# Designing a Minibinder for AllS

Our target is AllS, a bacterial transcriptional activator of the helix-turn-helix family. The site we will look at consists mostly of loops, with exposed prolines lying among charged side chains.

Here is the target: MFDPETLRTFIAVAETGSFSKAAERLCKTTATISYRIKLLEENTGVALFFRTTRSVTLTAAGEHLLSQARDWLSWLESMPSELQQVNDGVERQVNIVINNLLYNPQAVAQLLAWLNERYPFTQFHISRQIYMGVWDSLLYEGFSLAIGVTGTEALANTFSLDPLGSVQWRFVMAADHPLANVEEPLTEAQLRRFPAVNIEDSARTLTKRVAWRLPGQKEIIVPDMETKIAAHLAGVGIGFLPKSLCQSMIDNQQLVSRVIPTMRPPSPLSLAWRKFGSGKAVEDIVTLFTQRRPEISGFLEIFGNPRS

And here is our starting binder: SEKEEIRRIARDLLKMIETGFTMQSDLDLTPEQISEIIQYSIKEFLKEFNLTFEQFLEILKEIKEEQ

Modelled complex:
Amino acid sequence: MFDPETLRTFIAVAETGSFSKAAERLCKTTATISYRIKLLEENTGVALFFRTTRSVTLTAAGEHLLSQARDWLSWLESMPSELQQVNDGVERQVNIVINNLLYNPQAVAQLLAWLNERYPFTQFHISRQIYMGVWDSLLYEGFSLAIGVTGTEALANTFSLDPLGSVQWRFVMAADHPLANVEEPLTEAQLRRFPAVNIEDSARTLTKRVAWRLPGQKEIIVPDMETKIAAHLAGVGIGFLPKSLCQSMIDNQQLVSRVIPTMRPPSPLSLAWRKFGSGKAVEDIVTLFTQRRPEISGFLEIFGNPRS
Amino acid sequence: SEKEEIRRIARDLLKMIETGFTMQSDLDLTPEQISEIIQYSIKEFLKEFNLTFEQFLEILKEIKEEQ
Repeated sequence: MFDPETLRTFIAVAETGSFSKAAERLCKTTATISYRIKLLEENTGVALFFRTTRSVTLTAAGEHLLSQARDWLSWLESMPSELQQVNDGVERQVNIVINNLLYNPQAVAQLLAWLNERYPFTQFHISRQIYMGVWDSLLYEGFSLAIGVTGTEALANTFSLDPLGSVQWRFVMAADHPLANVEEPLTEAQLRRFPAVNIEDSARTLTKRVAWRLPGQKEIIVPDMETKIAAHLAGVGIGFLPKSLCQSMIDNQQLVSRVIPTMRPPSPLSLAWRKFGSGKAVEDIVTLFTQRRPEISGFLEIFGNPRS
Repeated sequence: SEKEEIRRIARDLLKMIETGFTMQSDLDLTPEQISEIIQYSIKEFLKEFNLTFEQFLEILKEIKEEQ
């Protein structure tokens, strides 16, 4: 009744809102997905979904099952690693995802040097993701720890969070941009004439976060923050940058900061890790962050003035 | 042309209206704040092109019929 295949099917339908999208995610036919859900509803004796011609939504029973099914499946999938860790508590592999906003190669190298000294037989894998792509890594790709999930609330009960800080934003353009001296606040009509330069959310399963882009505005997508900053300096386009990454360029009159009708509020980011099944390496990393140790201070520089 | 620009902007506004309340907000925006942004964008669009709300609704109807 509640075997792993059936739970994965239920979760996929619940999260995509579509039997066909769930089938695509799981590499199955829509008929197979529909049959498994029909069988689950028959065996439990309750409807788990409401179906319309265009959408599939959860019943109250379905919402309750979704909450339990995520936790249940997470525990089943972690059991082999937990059994191996019972004797020595040290992970064989630790996968760490880092939010692009917090990504600092020197900080990563410092953390890896600390970890490799203490855990020479643990395999470490570092990934960089953007916005909801970070949560995707934890939820769907088996990652152990995230440095910088979006928000302050966990998307599943199997994760713990520790707030890291909030990113402050500035709306910027090149100092010689045509709008640089126009009276504030700048209008949407004025702004949409110039491209927005953005880095796209890397989520594959979760809904991507919406970048700043006005209706009818050209968008230029770049892969990383370094390219986005360079584009703004070259006058290619306009947009938001973290204050900590651009303030010196504003002070040196390479960029100007402007007021627009909808300013971006501070963006909170958190450390996230699994409540259960984490070994000694993950626990040590969490301790480094919760104690704000010097070994991780480079990750926190984005939030303003972390004294190192 | 201006007519093409109006339709380009209106198509994006329609997407915002249809999806903005069902999508996870940007990190720090509530559903209410997203609604206010959409309403502001509509107001500024109408002002920019001297459109009535009735003309806007007709444009949106035409765009939906193309889908």

The binder has 67 residues, so any higher residue number belongs to the target. All the structures and outcomes that follow are predicted by a model, and none is measured. Each design is made from, and compared with, the best so far, which we call the reference.

At the outset, the binder's first helix lies against target Pro215, its second faces Glu188 and Arg192, and the connecting loop reaches Arg209 and Arg264.

## The connecting loop

We begin with D28Y/E48R, which is predicted to destabilize the complex severely. In the reference, binder Asp28 hydrogen-bonds to Ser267, while Glu48, on the second helix, forms a salt bridge with Arg192. The mutant cannot be placed reliably. Arginine facing arginine may be repulsive, but we cannot separate the two mutations.

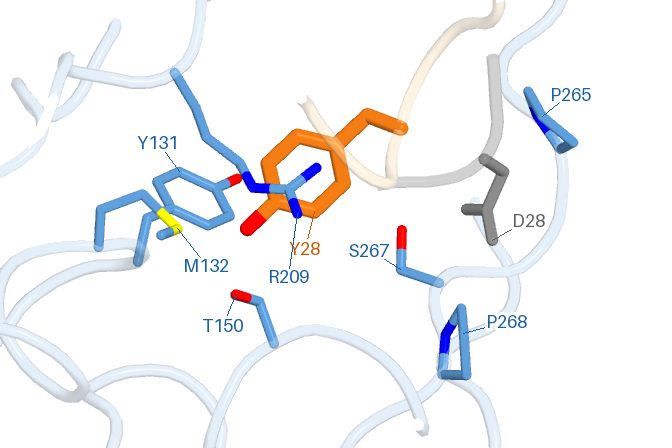
D28Y is overlaid on the reference pose near Arg209, Pro265 and Ser267, with the old side chain gray, the new one orange and target residues blue. Only one of the repeated predictions is pictured each time, with dashes for its possible hydrogen bonds; some don't hold up in repeat predictions, and the text doesn't count them.

With D26N/L29I, computed binding drops sharply. Binder residue 26 trades its salt bridge to Arg264 for hydrogen bonds to Arg209 and the Val210 backbone, and residue 29 leaves Pro265. The binder shifts, and Asp28 pairs with both arginines, apparently without making up the loss.

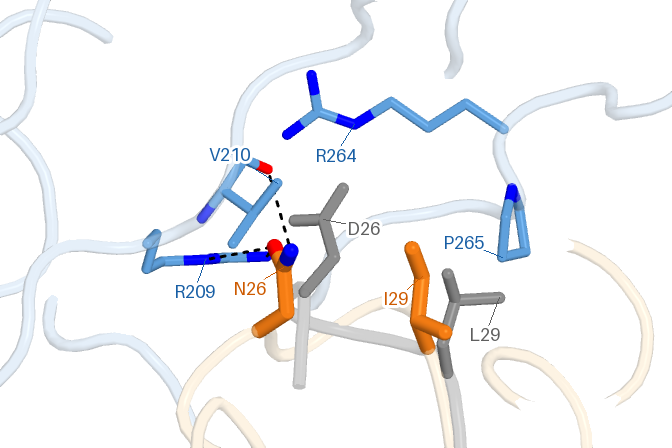
D26N/L29I is shown with target Arg209, Val210, Arg264 and Pro265.

L27R makes the design far less likely to bind, by the model. Binder Leu27 rests against Thr150 and Arg209, whereas the mutant has no dependable pose. A positive charge is plausibly unwelcome among the target's arginines.

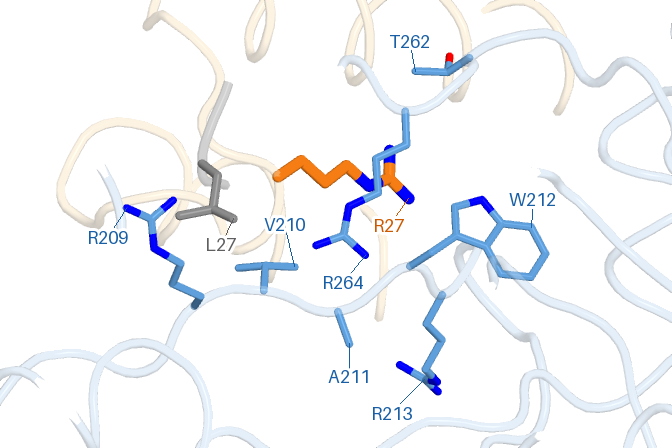
L27R is overlaid on the reference pose near target Arg209, Arg213 and Arg264.

## The second helix and its surroundings

Next comes Y40F, and computed binding goes down steeply. Either ring packs against target Glu188 and Pro261, although the binder moves. Only a hydroxyl has been removed, and the contacts do not explain why it matters so much.

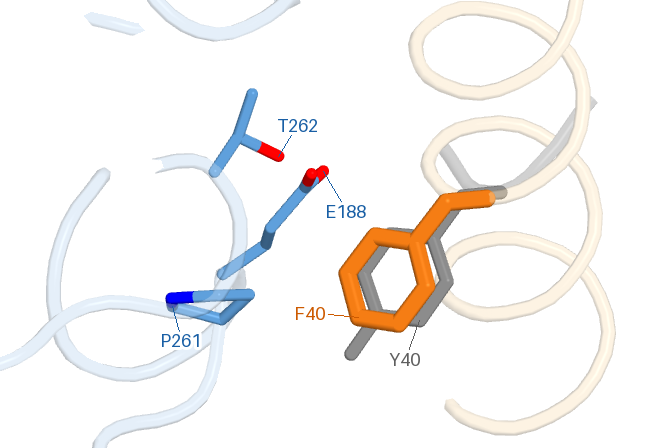
Y40F appears beside target Glu188, Pro261 and Thr262.

E48F is predicted to destabilize the complex greatly. Binder Glu48 lies against Ala189 and pairs with Arg192; with phenylalanine, the model finds no convincing placement. Here position 48 changes alone, suggesting that its negative charge helps secure the helix.

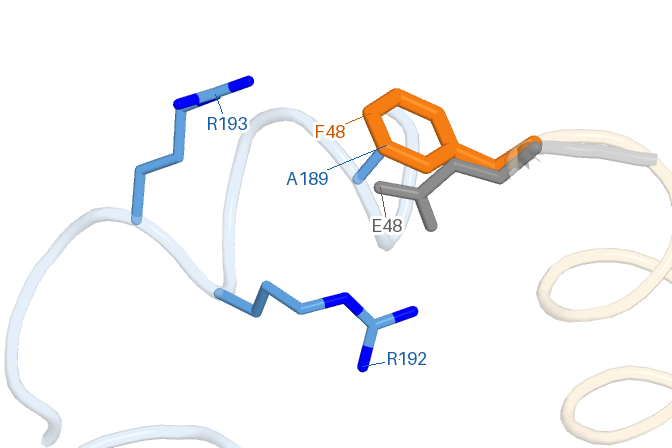
E48F is overlaid on the reference pose beside target Ala189, Arg192 and Arg193.

Now take F21L/S41H: computed binding goes up. Binder Phe21 has no consistent partner, but Leu21 settles against Thr207 and Val210. His41 retains serine's hydrogen bond to Glu188 and adds packing against Glu188 and Pro215. As the pose shifts, binder Ser25, Tyr40 and Glu44 gain contacts, while Asp28 and Leu29 lose theirs. Both new side chains may fit the surface better, though neither can claim sole credit. We carry both forward in a new reference.

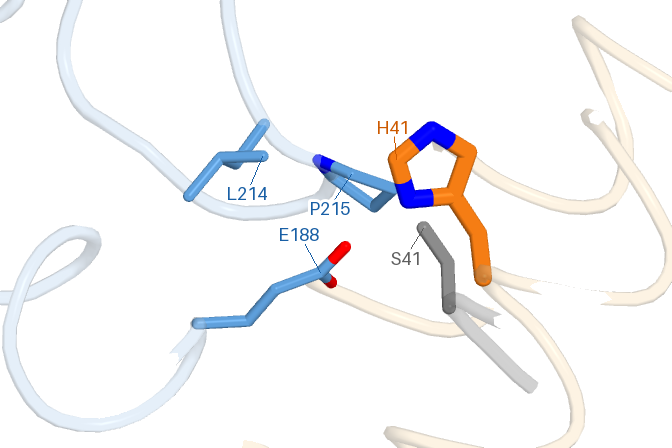
S41H is shown with target Glu188, Leu214 and Pro215.

From there, H41N leaves the design much less likely to bind, by the model. Asparagine only grazes Glu188 and Pro215, and the packing just gained by binder Ser25, Tyr40 and Glu44 disappears. Polarity alone seems insufficient; histidine's ring probably supplies useful reach and surface.

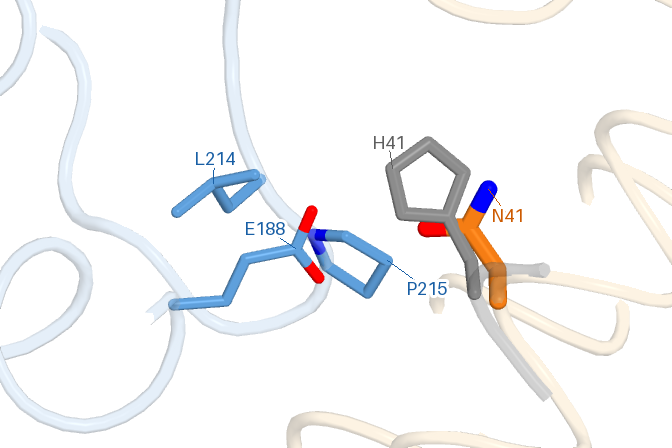
H41N appears beside target Glu188, Leu214 and Pro215.

## The first helix and the adjoining loop

For I9K/E48L, the model predicts a far less stable complex. In the reference, binder Ile9 packs against Arg192 and Pro215, and Glu48 pairs with that same arginine. The mutant's position is uncertain. Adding a positive charge and removing a negative one near Arg192 could each contribute.

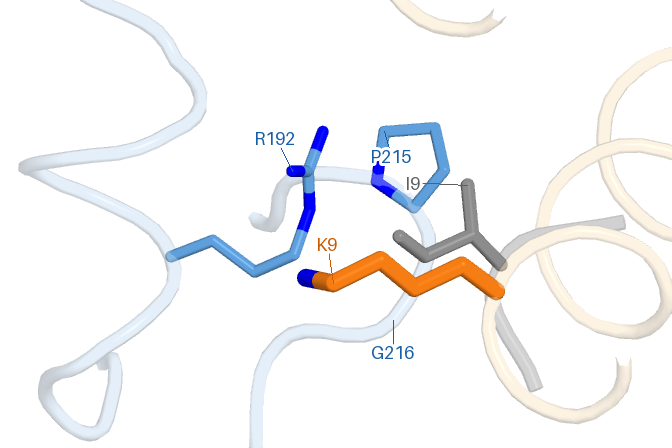
I9K is overlaid on the reference pose near target Arg192, Pro215 and Gly216.

L21M leaves computed binding essentially unchanged. Methionine covers Thr207 and Val210 as leucine does, and binder Asp28 picks up Gly151. This patch appears to accept either hydrophobic chain, and the reference keeps Leu21.

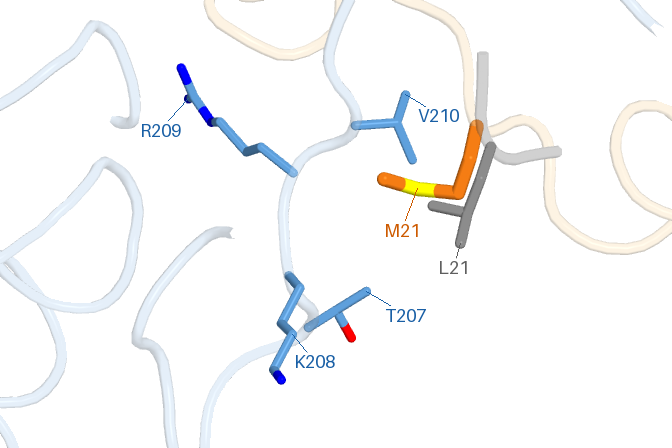
L21M is shown along target Thr207 through Val210.

D12N sends computed binding far down. Binder Asp12 forms a salt bridge with Arg213, touches Pro215 and hydrogen-bonds to the Gly216 backbone. Asparagine has nearly the same shape, yet yields no trustworthy pose, which points toward a role for the charge.

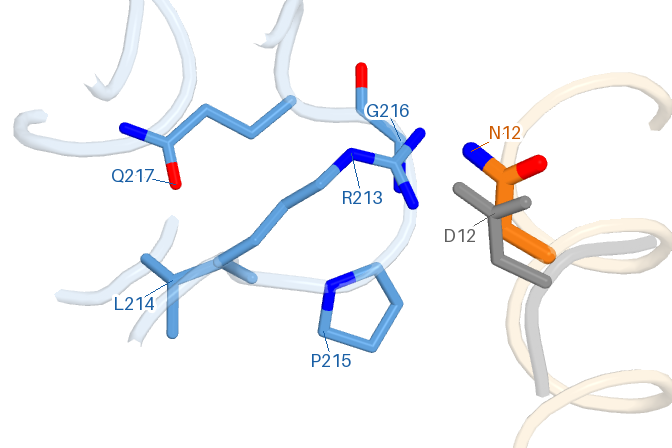
D12N is overlaid on the reference pose beside target Arg213, Pro215 and Gly216.

## Around target Glu188

The D26L/E44Q design is less likely to bind, by the model. Binder Asp26 now only brushes its neighbors, including Arg209 and Arg264, and Leu26 holds no lasting contact. Gln44 still packs against Glu188. The binder shifts, bringing Leu27 onto Arg209 but taking Met23 off Trp212 and Ser25 off Arg209. That loop rearrangement may be the cost, and either mutation could cause it.

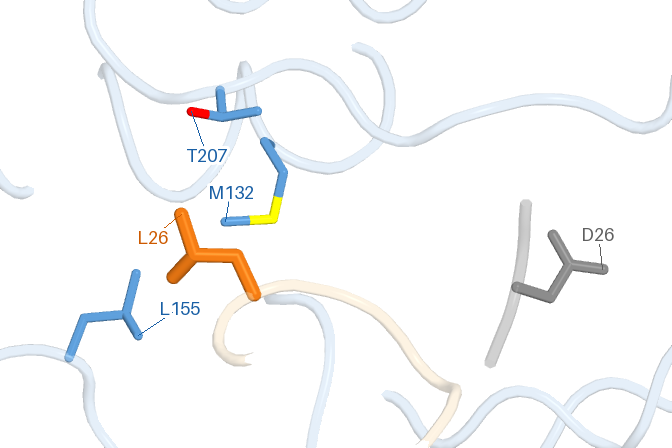
D26L is shown near target Met132, Leu155 and Thr207, with the earlier binder overlaid on the new pose.

With H41W, computed binding goes down. Tryptophan keeps the hydrogen bond to Glu188 and the contact with Pro215, but packs against Leu214 instead of Glu188. Binder Glu44 also leaves Glu188, while Glu5 gains a salt bridge to Arg192. Perhaps the larger ring keeps the helix from seating as closely.

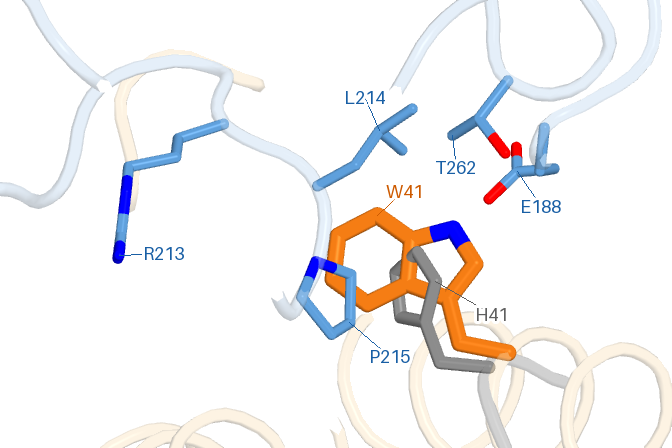
H41W appears among target Glu188, Leu214, Pro215 and Thr262.

What about E44R? It is predicted to destabilize the complex substantially. Where binder Glu44 simply packs against Glu188, arginine forms a salt bridge, and Glu5 pairs with Arg192. However, His41 loses its hydrogen bond to Glu188. Arginine may be competing for that partner, so an attractive new pair need not mean a net gain.

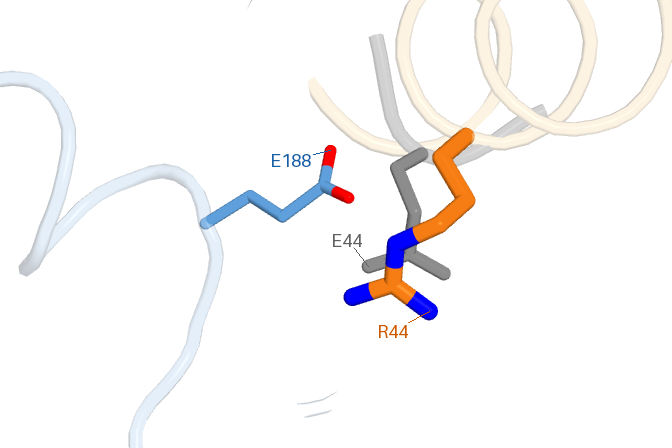
E44R is shown opposite target Glu188.

## The target loop from Val210 to Gly216

D12S lowers computed binding. Serine preserves the Pro215 contact and the hydrogen bond to Gly216, but gives up the salt bridge to Arg213. Both neutral replacements therefore suggest that charge matters. Serine costs less than asparagine, possibly because it still fits against the backbone.

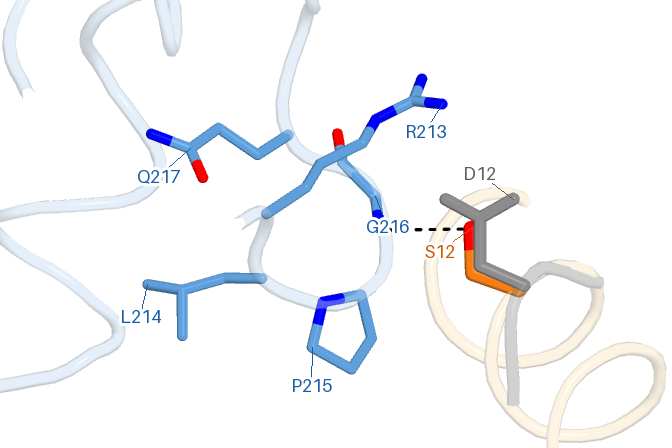
D12S appears beside target Arg213, Pro215 and Gly216.

With L13Q/E44L, the model finds binding far less likely. In the reference, binder Leu13 sits on Pro215 and Glu44 on Glu188; the mutant has no reliable pose. A polar amide may suit proline poorly, and leucine may suit glutamate poorly, but this design cannot distinguish those explanations.

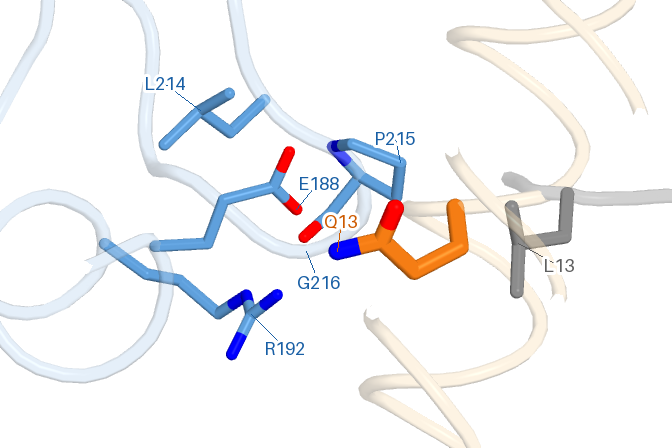
L13Q is overlaid on the reference pose near target Leu214, Pro215 and Gly216.

T22V is predicted to stabilize the complex. Replacing a hydroxyl with a methyl makes this binder loop residue more hydrophobic, yet both versions merely skim Val210, and binder Ser25 loses its packing against Arg209. The contacts leave the gain unexplained. Val22 joins the reference.

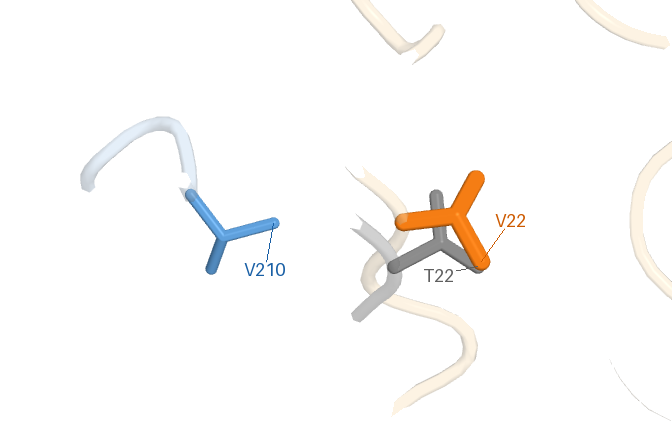
T22V is shown next to target Val210.

## The interface as a whole

Our best design is F21L/T22V/S41H. By the model, it is more likely to bind than the starting binder, and its interface is predicted with confidence.

Its sequence is: SEKEEIRRIARDLLKMIETGLVMQSDLDLTPEQISEIIQYHIKEFLKEFNLTFEQFLEILKEIKEEQ

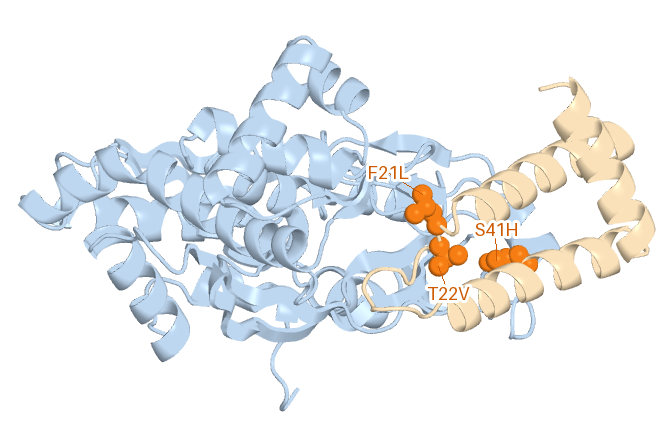
The final complex has the target in pale blue, the binder in pale orange and the F21L/T22V/S41H side chains as orange spheres.

So what does AllS want from a binder? On the first helix, the predictions favor hydrophobic Ile9, Leu13 and Met16 around target Pro215, with acidic Asp12 facing Arg213. On the second, they favor Tyr40 against Pro261 and Thr262, His41 hydrogen-bonded to Glu188 with Glu44 alongside, and acidic Glu48 facing Arg192.

In the binder's loop, they favor leucine or methionine at 21 and valine at 22. The final model also places Met23 against Trp212 and Phe240, Leu27 against Pro265, and Asp26 in salt bridges with Arg209 and Arg264.

The predictions argue against neutralizing the acids that face target arginines, adding positive charge near those arginines or at position 44, and removing the Tyr40 hydroxyl. At position 41, they prefer histidine to both the smaller asparagine and the bulkier tryptophan.